Scientist: The target is a DUF427 domain-containing protein from Hyphomicrobiales.

Target sequence: MPEKPVRIPGPDHPITIEANPARVVVTLAGRVIADSRRALTLREASYPPVQYIPRDDVDMSLLETSLHTTYCPYKGQCSYYSIPFGGEGAVNAAWSYEAPYQSVVAIKDHLAFYPDRVDRIAQD

Starting nanobody: EVQLVESGGGLVQAGGSLRLSCVASGISLENIVVAWYRQPPGNERDWVATIIADRKEYADSVKGRFTVSRDNAKNTLYLQMNSLEPEDTATYYCWDNRDFIWGQGTLVTVSS

This is the structural model for those sequences.
């Protein structure tokens, strides 16, 4: 089995991570999935910024582990969660790098959400 | 211009302690990911510890012996190294996730 490629972020493919002092709240169907003042903003290349929310600030009882996984050469293997009460539109609505590569280790124990698979990701 | 300057390395006997410093200029360390790496003689750089906000992460080989910290008023990253072992011999570098900048390094030699 060939080795998975591993790459280190740099000027050609930057990944930066900064503390987000704003309150980040994720809601679906009137329920609060996550509520945090300790989110991290990850910016990767030209992609839209992503809020990574500490696992402790996510109501994990509302989430279901998915068998779906993906791989990023910069961040590692990505695990997914669904939000069952959200139905088909919330399948694999959240992701997490459980064992992130060293250059992005800061996002360990954090979850991020697809904006189009929840009702709102608000920042106050 | 962003600069990171490490200091505090030296020769220490096994079981001893050292505190490394990394003074930053041109950037505030307060809200970004900063880390310590080390490069043992003849080897690649290895990750040691990372700090962002109130959260710290350590490589398994240094857990319980090393502590990373940051003084925002002095814009300085620290690495307190206790119970040093010969395997800790390396040049230690601080690293800035935002600018991908390394310092010049500070050499730590642990003798038996």
């Amino acid at each position: 089995m060939p080795e998975k490629p591993v790459r280190i972020p740099g000027p050609d493919h930057p990944i930066t991570i900064e503390a987000n002092p704003a309150r980040v709240v994720v809601t679906l169907a009137g329920r609060v999935i996550a509520d945090s003042r300790r989110a991290l903003t990850l910016r990767e290349a030209s992609y839209p910024p992503v809020q990574y929310i500490p696992r402790d600030d996510v109501d994990m009882s509302l989430l279901e582990t998915s068998l779906h996984t993906t791989y990023c050469p910069y961040k590692g293997q990505c695990s997914y969660y669904s939000i069952p009460f959200g139905g088909e539109g919330a399948v694999n609505a959240a992701w997490s790098y459980e064992a992130p590569y060293q250059s992005v280790v800061a996002i360990k124990d954090h979850l991020a959400f697809y904006p189009d698979r929840v009702d709102r990701i608000a920042q106050d | 211009e962003v600069q990171l300057v490490e200091s505090g390395g030296g020769l220490v006997q096994a079981g001893g302690s050292l505190r490394l410093s990394c003074v930053a200029s041109g950037i505030s360390l307060e809200n970004i990911v900063v880390a310590w790496y080390r490069q043992p003689p003849g080897n690649e750089r290895d990750w040691v510890a990372t700090i962002i906000a109130d959260r710290k992460e350590y490589a398994d080989s240094v857990k319980g012996r090393f502590t990373v910290s940051r003084d925002n008023a002095k814009n300085t990253l620290y690495l307190q190294m206790n119970s040093l072992e010969p395997e800790d011999t390396a040049t230690y570098y601080c690293w800035d996730n935002r600018d991908f900048i390394w310092g010049q390094g500070t050499l730590v030699t642990v003798s038996s």

Every statement here about structure or binding rests on computation rather than experiment.

Numbering sequentially along each chain, what happens on changing the binder's asparagine 31 to lysine, in CDR1?

Colleague: Asn31 has no reliable contacts, since the starting design lacks a convincing pose. The variant underperforms the start in silico and remains just as unsettled.

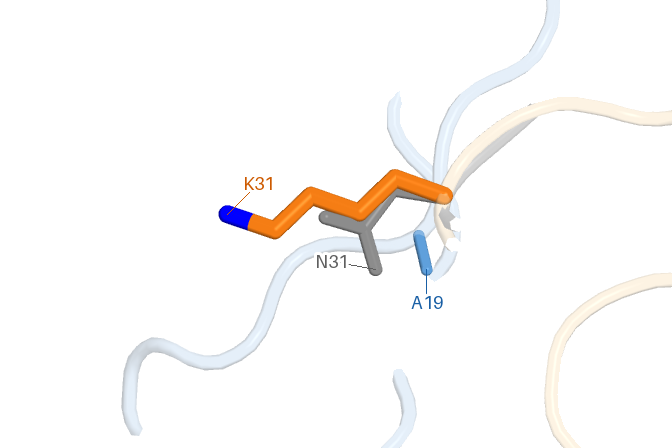
Asparagine 31 to lysine near target Ala19, with the old side chain gray, the new one orange and target residues blue. Here and below, any dashes link polar atoms that lie close in one sampled model; the discussion ignores those that don't recur across predictions.

Scientist: And asparagine 31 to leucine?

Colleague: That outperforms the start in silico and becomes the best design so far. A pose emerges, with Leu31 packing against target Ala19 and their backbones hydrogen bonding. A nonpolar side chain probably suits alanine's methyl group.

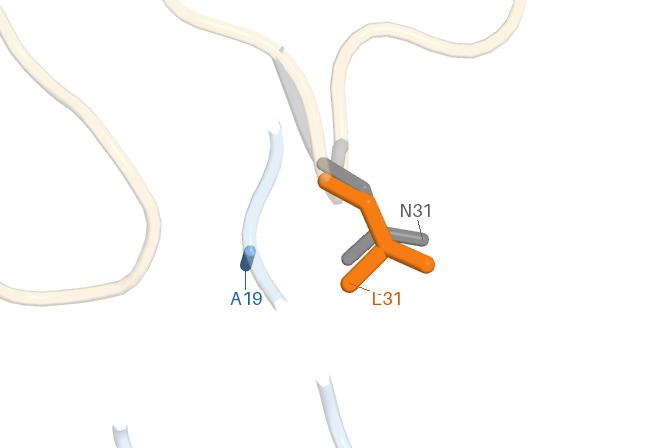
Asparagine 31 to leucine, beside target Ala19.

Scientist: In CDR2, Glu57 rests against target Val105, near target Asp109. What about glutamate 57 to asparagine?

Colleague: The variant outperforms the best design so far in silico, so the change stays. Asn57 still meets Val105, and removing a negative charge near Asp109 likely relieves repulsion.

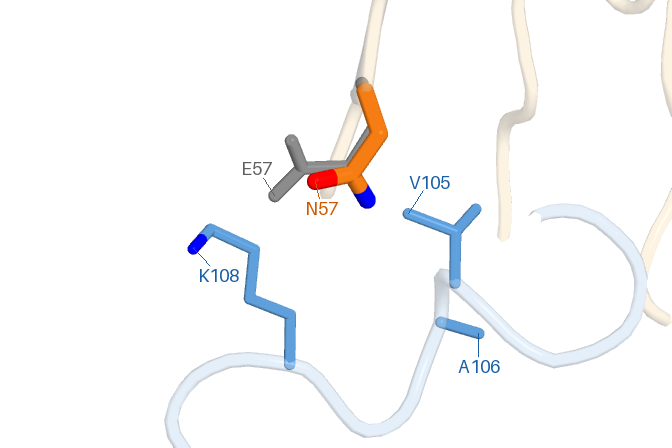
Glutamate 57 to asparagine, with target Val105, Ala106 and Lys108.

Scientist: What about isoleucine 32 to glutamate, where Ile32 lies against target Glu18?

Colleague: It underperforms badly in silico, leaving no dependable pose. Replacing nonpolar packing with an acid beside another acid is the likely problem.

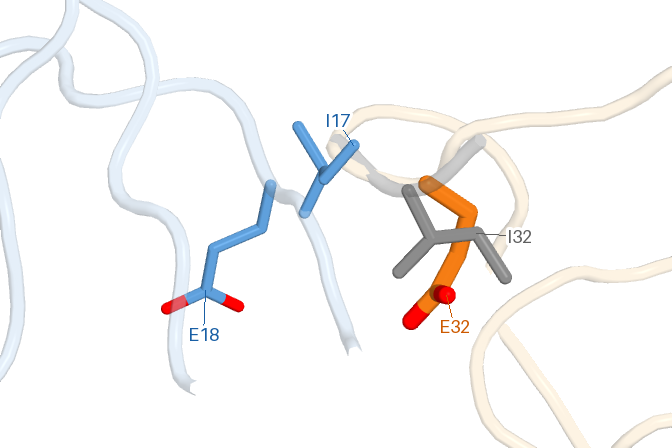
Isoleucine 32 to glutamate, with target Ile17 and Glu18.

Scientist: Ile52 contacts target Ile17, Glu18, Ala19 and Leu40. How does isoleucine 52 to threonine fare?

Colleague: In silico it underperforms by a wide margin, and the pose becomes uncertain. Threonine is branched too, but smaller and polar, which probably suits this largely hydrophobic patch poorly.

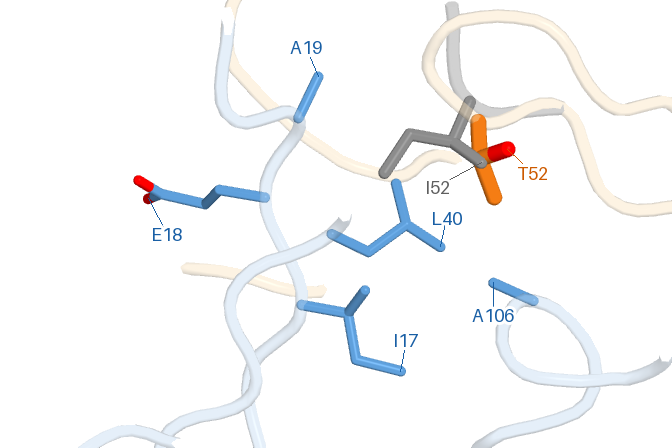
Isoleucine 52 to threonine, overlaid on the earlier pose, with target Ile17, Glu18, Ala19, Leu40 and Ala106.

Scientist: Suppose valine 33 to isoleucine accompanies isoleucine 52 to leucine? Both original residues touch target Ile17.

Colleague: The pair underperforms heavily in silico, with no trustworthy pose. Both replacements are hydrophobic, so shape may matter, but neither can be blamed individually.

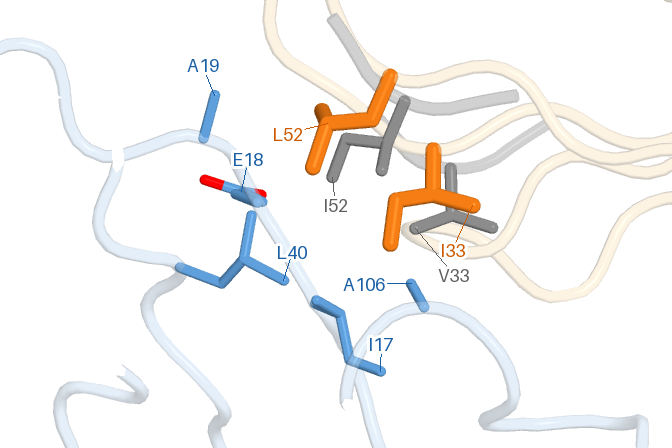
Valine 33 to isoleucine and isoleucine 52 to leucine, with target Ile17, Glu18, Ala19, Leu40 and Ala106.

Scientist: In CDR3, Phe100 sits against target Gly10, Pro14 and Thr16. What does phenylalanine 100 to tyrosine do?

Colleague: It outperforms in silico and is carried forward. Tyr100 contacts target Pro9, Gly10 and Ile15, and hydrogen bonds to Ile15's backbone. Adding a polar contact while keeping an aromatic ring against the loop may help.

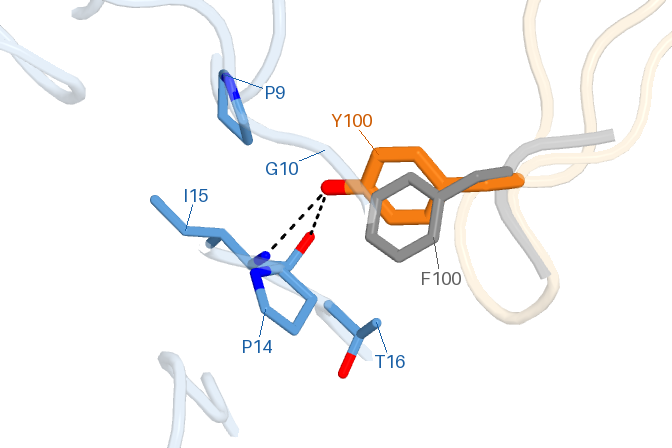
Phenylalanine 100 to tyrosine, with target Pro9, Gly10, Pro14, Ile15 and Thr16.

Scientist: And leucine 31 to aspartate, given Leu31's packing and backbone bond with target Ala19?

Colleague: The variant falls far behind, underperforming in silico. Asp31 keeps the backbone bond but loses the packing, suggesting that leucine's nonpolar surface matters in its own right.

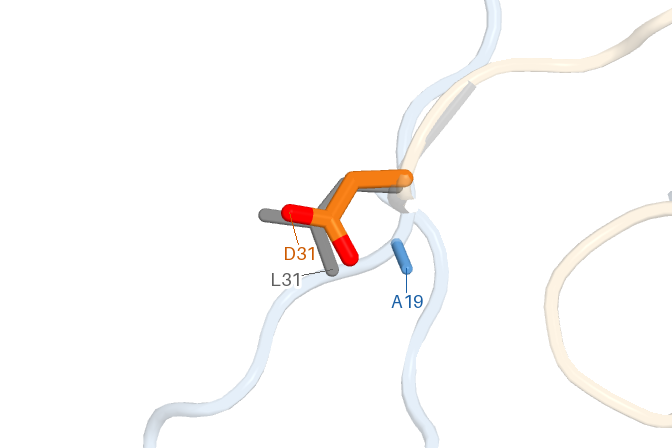
Leucine 31 to aspartate, beside target Ala19.

Scientist: Val33 touches target Ile17. What about valine 33 to leucine?

Colleague: This outperforms in silico, giving a new best design so far. Leu33 keeps the packing and adds a backbone-to-backbone hydrogen bond with Ile17. Binder Leu31 and Asn97 gain contacts with target Pro21 and Thr16 respectively, while binder Thr50 and Arg55 lose their packing on target Val105 and His110. The binder seems to settle more snugly along the target's strand.

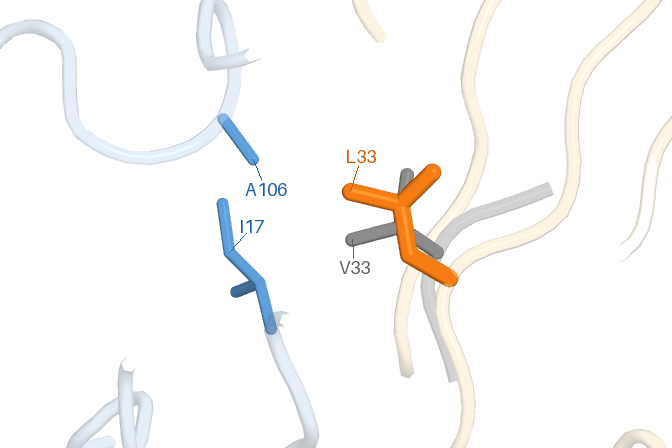
Valine 33 to leucine, with target Ile17 and Ala106.

Scientist: Arg55 hydrogen bonds to the backbone of target Arg38, putting two positive charges close together. And arginine 55 to tyrosine?

Colleague: The two come out about level in silico, so Arg55 stays. Tyr55 keeps that bond, removes the charge pairing and touches target Leu40 and His110. The contacts don't explain the lack of gain.

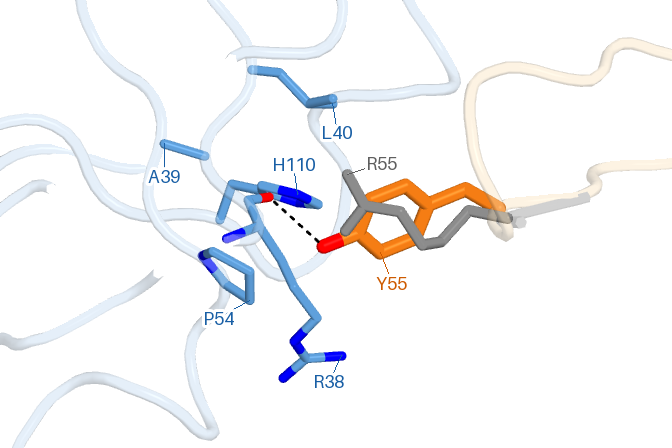
Arginine 55 to tyrosine, with target Arg38, Ala39, Leu40, Pro54 and His110.

Scientist: What about leucine 33 to phenylalanine with tyrosine 100 to tryptophan? Leu33 holds target Ile17, while Tyr100 spans target Pro9, Gly10, Pro14 and Ile15.

Colleague: Together they underperform sharply in silico. Phe33 touches target Ile17, Val104, Val105 and Ala106 but loses the backbone bond. Trp100 retains only Pro9, losing its hydrogen bond too. The extra bulk may displace the binder, though either change could be responsible.

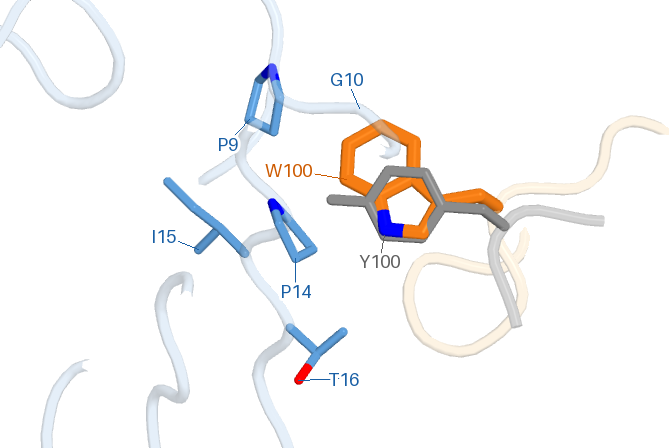
Tyrosine 100 to tryptophan, with target Pro9, Gly10, Pro14, Ile15 and Thr16.

Scientist: Back at Ile32, against target Glu18, how about isoleucine 32 to leucine?

Colleague: It roughly ties in silico and isn't kept. Leu32 still meets Glu18. Binder Tyr37 gains a hydrogen bond to target Gln102, perhaps offsetting the loss of Leu33's backbone bond and Tyr100's packing on target Ile15.

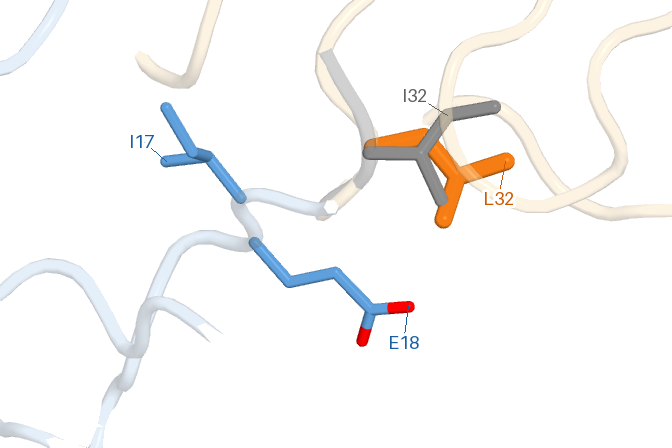
Isoleucine 32 to leucine, with target Ile17 and Glu18.

Scientist: And isoleucine 52 to proline, at the patch formed by target Ile17, Glu18, Ala19 and Leu40?

Colleague: That underperforms severely in silico, and no reliable pose remains. Proline's ring may distort CDR2's backbone and cover the patch poorly.

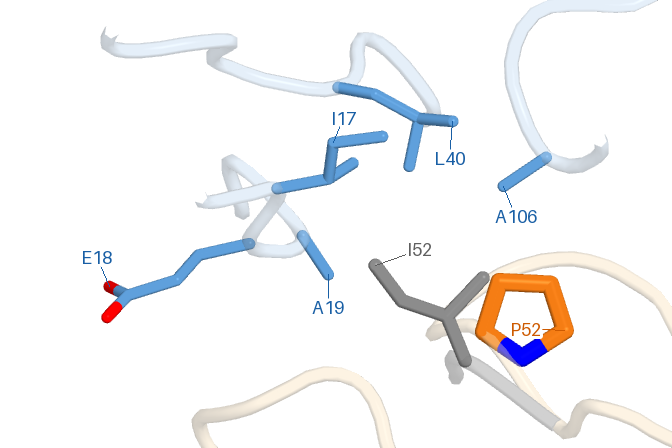
Isoleucine 52 to proline, overlaid on the earlier pose, with target Ile17, Glu18, Ala19, Leu40 and Ala106.

Scientist: Tyr100 lies along the target's loop, bonded to Ile15's backbone. What happens with tyrosine 100 to phenylalanine?

Colleague: Little changes in silico, and tyrosine stays. Phe100 loses the bond and rests on target Pro14 and Thr16. Tyrosine's earlier advantage therefore seems to depend on the surrounding design.

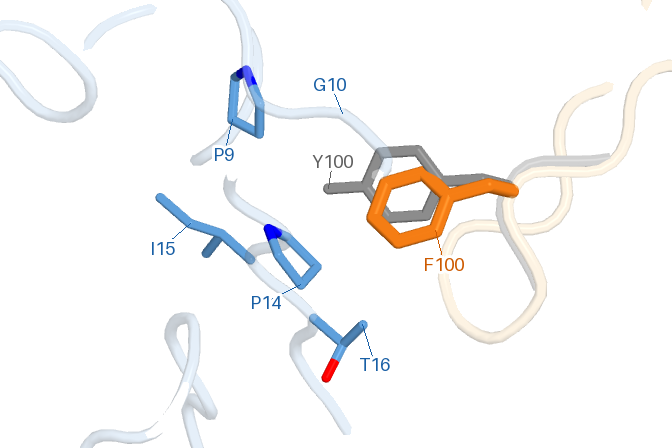
Tyrosine 100 to phenylalanine, with target Pro9, Gly10, Pro14, Ile15 and Thr16.

Scientist: How about isoleucine 52 to valine with arginine 55 to asparagine? Ile52 covers its patch, and Arg55 bonds to target Arg38's backbone.

Colleague: The combination outperforms the best design so far in silico, and both changes stay. Val52 keeps target Glu18, Ala19 and Leu40 but releases Ile17, while Asn55 hydrogen bonds to target Ala106's backbone. Binder Tyr100 loses its packing on target Pro9 and Ile15. Asn55's new bond may help, but the two contributions can't be separated.

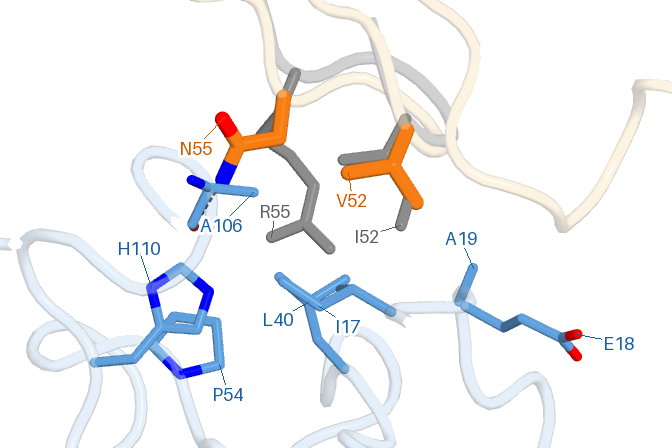
Isoleucine 52 to valine and arginine 55 to asparagine, with target Ile17, Glu18, Ala19, Leu40, Pro54, Ala106 and His110.

Scientist: Arg98 only grazes target Thr16 and Glu18. What about arginine 98 to lysine?

Colleague: In silico it's essentially even, so Arg98 remains. Lys98 forms a salt bridge with Glu18, but surrounding water may leave such a pairing little net benefit.

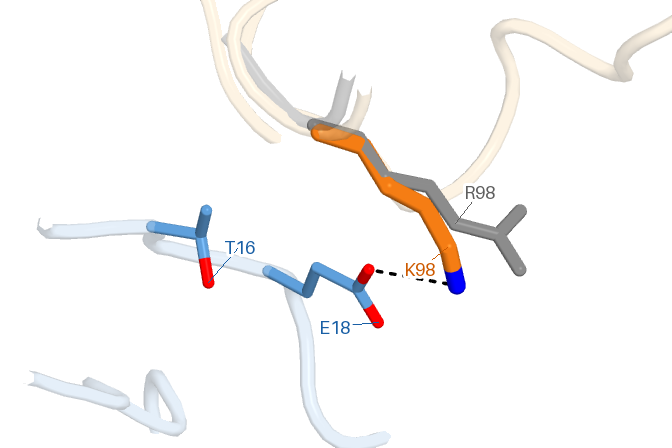
Arginine 98 to lysine, with target Thr16 and Glu18.

Scientist: And threonine 50 to leucine with valine 52 to alanine? Thr50 brushes target Val105, while Val52 contacts target Glu18, Ala19 and Leu40.

Colleague: This variant underperforms greatly in silico, without a credible pose. Alanine may leave a gap, or leucine may crowd the neighboring helix.

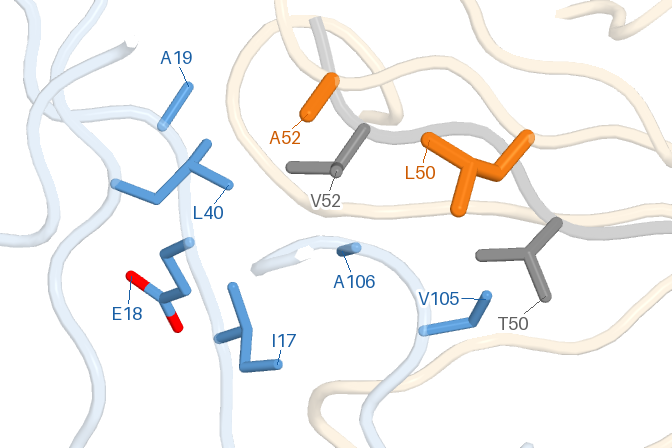
Threonine 50 to leucine and valine 52 to alanine, with target Ile17, Glu18, Ala19, Leu40, Val105 and Ala106.

Scientist: Ala53 scarcely reaches target Ala19. What does alanine 53 to glycine do?

Colleague: It performs about equally in silico, and alanine stays. Gly53 is just as peripheral. Binder Val52 gains contact with target Ile17 while Asn55 loses its bond to target Ala106, possibly an even trade.

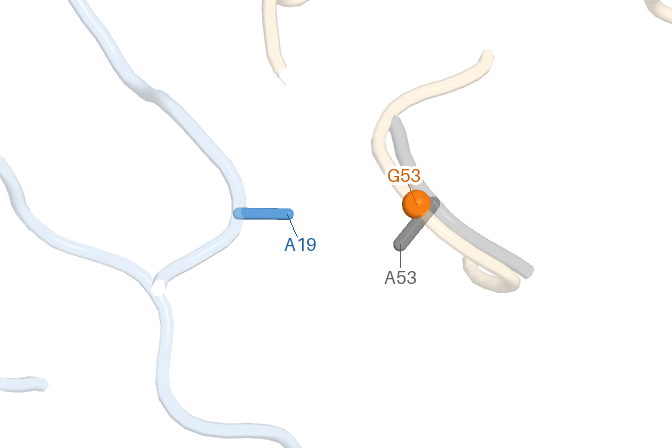
Alanine 53 to glycine, near target Ala19.

Scientist: Which design is best overall?

Colleague: The one combining Leu31, Leu33, Val52, Asn55, Asn57 and Tyr100. It far outperforms the start in silico and has a confidently predicted interface.

Final sequence: EVQLVESGGGLVQAGGSLRLSCVASGISLELILVAWYRQPPGNERDWVATIVADNKNYADSVKGRFTVSRDNAKNTLYLQMNSLEPEDTATYYCWDNRDYIWGQGTLVTVSS

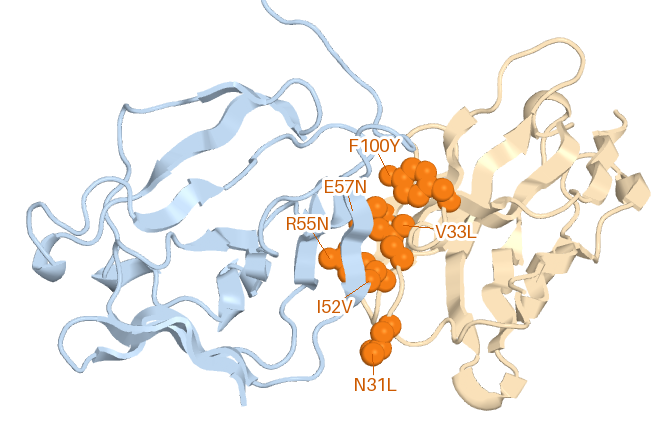
The final complex, with the target pale blue, the binder pale orange and side chains that differ from the start as orange spheres.

Scientist: So what does this target want from a binder?

Colleague: The predictions favor backbone hydrogen bonds along its Ile15 to Ala19 strand, supported by nonpolar packing. Binder Leu31 and Leu33 supply both, and Asn97 bonds to the backbones of target Ile15 and Ile17. On the binder, position 32 favors isoleucine or leucine, position 52 isoleucine or valine, and position 100 tyrosine or phenylalanine. Neutral asparagines at 55 and 57 suit the target's Val105 and Ala106 helix, while framework Tyr37 bonds to target Gln102 and Trp47 rests against Gln102 and Val105.

The predictions disfavor charge at binder position 31, acids at 32 or 57, and threonine or proline at 52. Enlarging 33 and 100 together also fares poorly, as do the paired changes that put leucine or alanine at 52. Extra contacts at 55 or 98 don't necessarily improve predicted binding.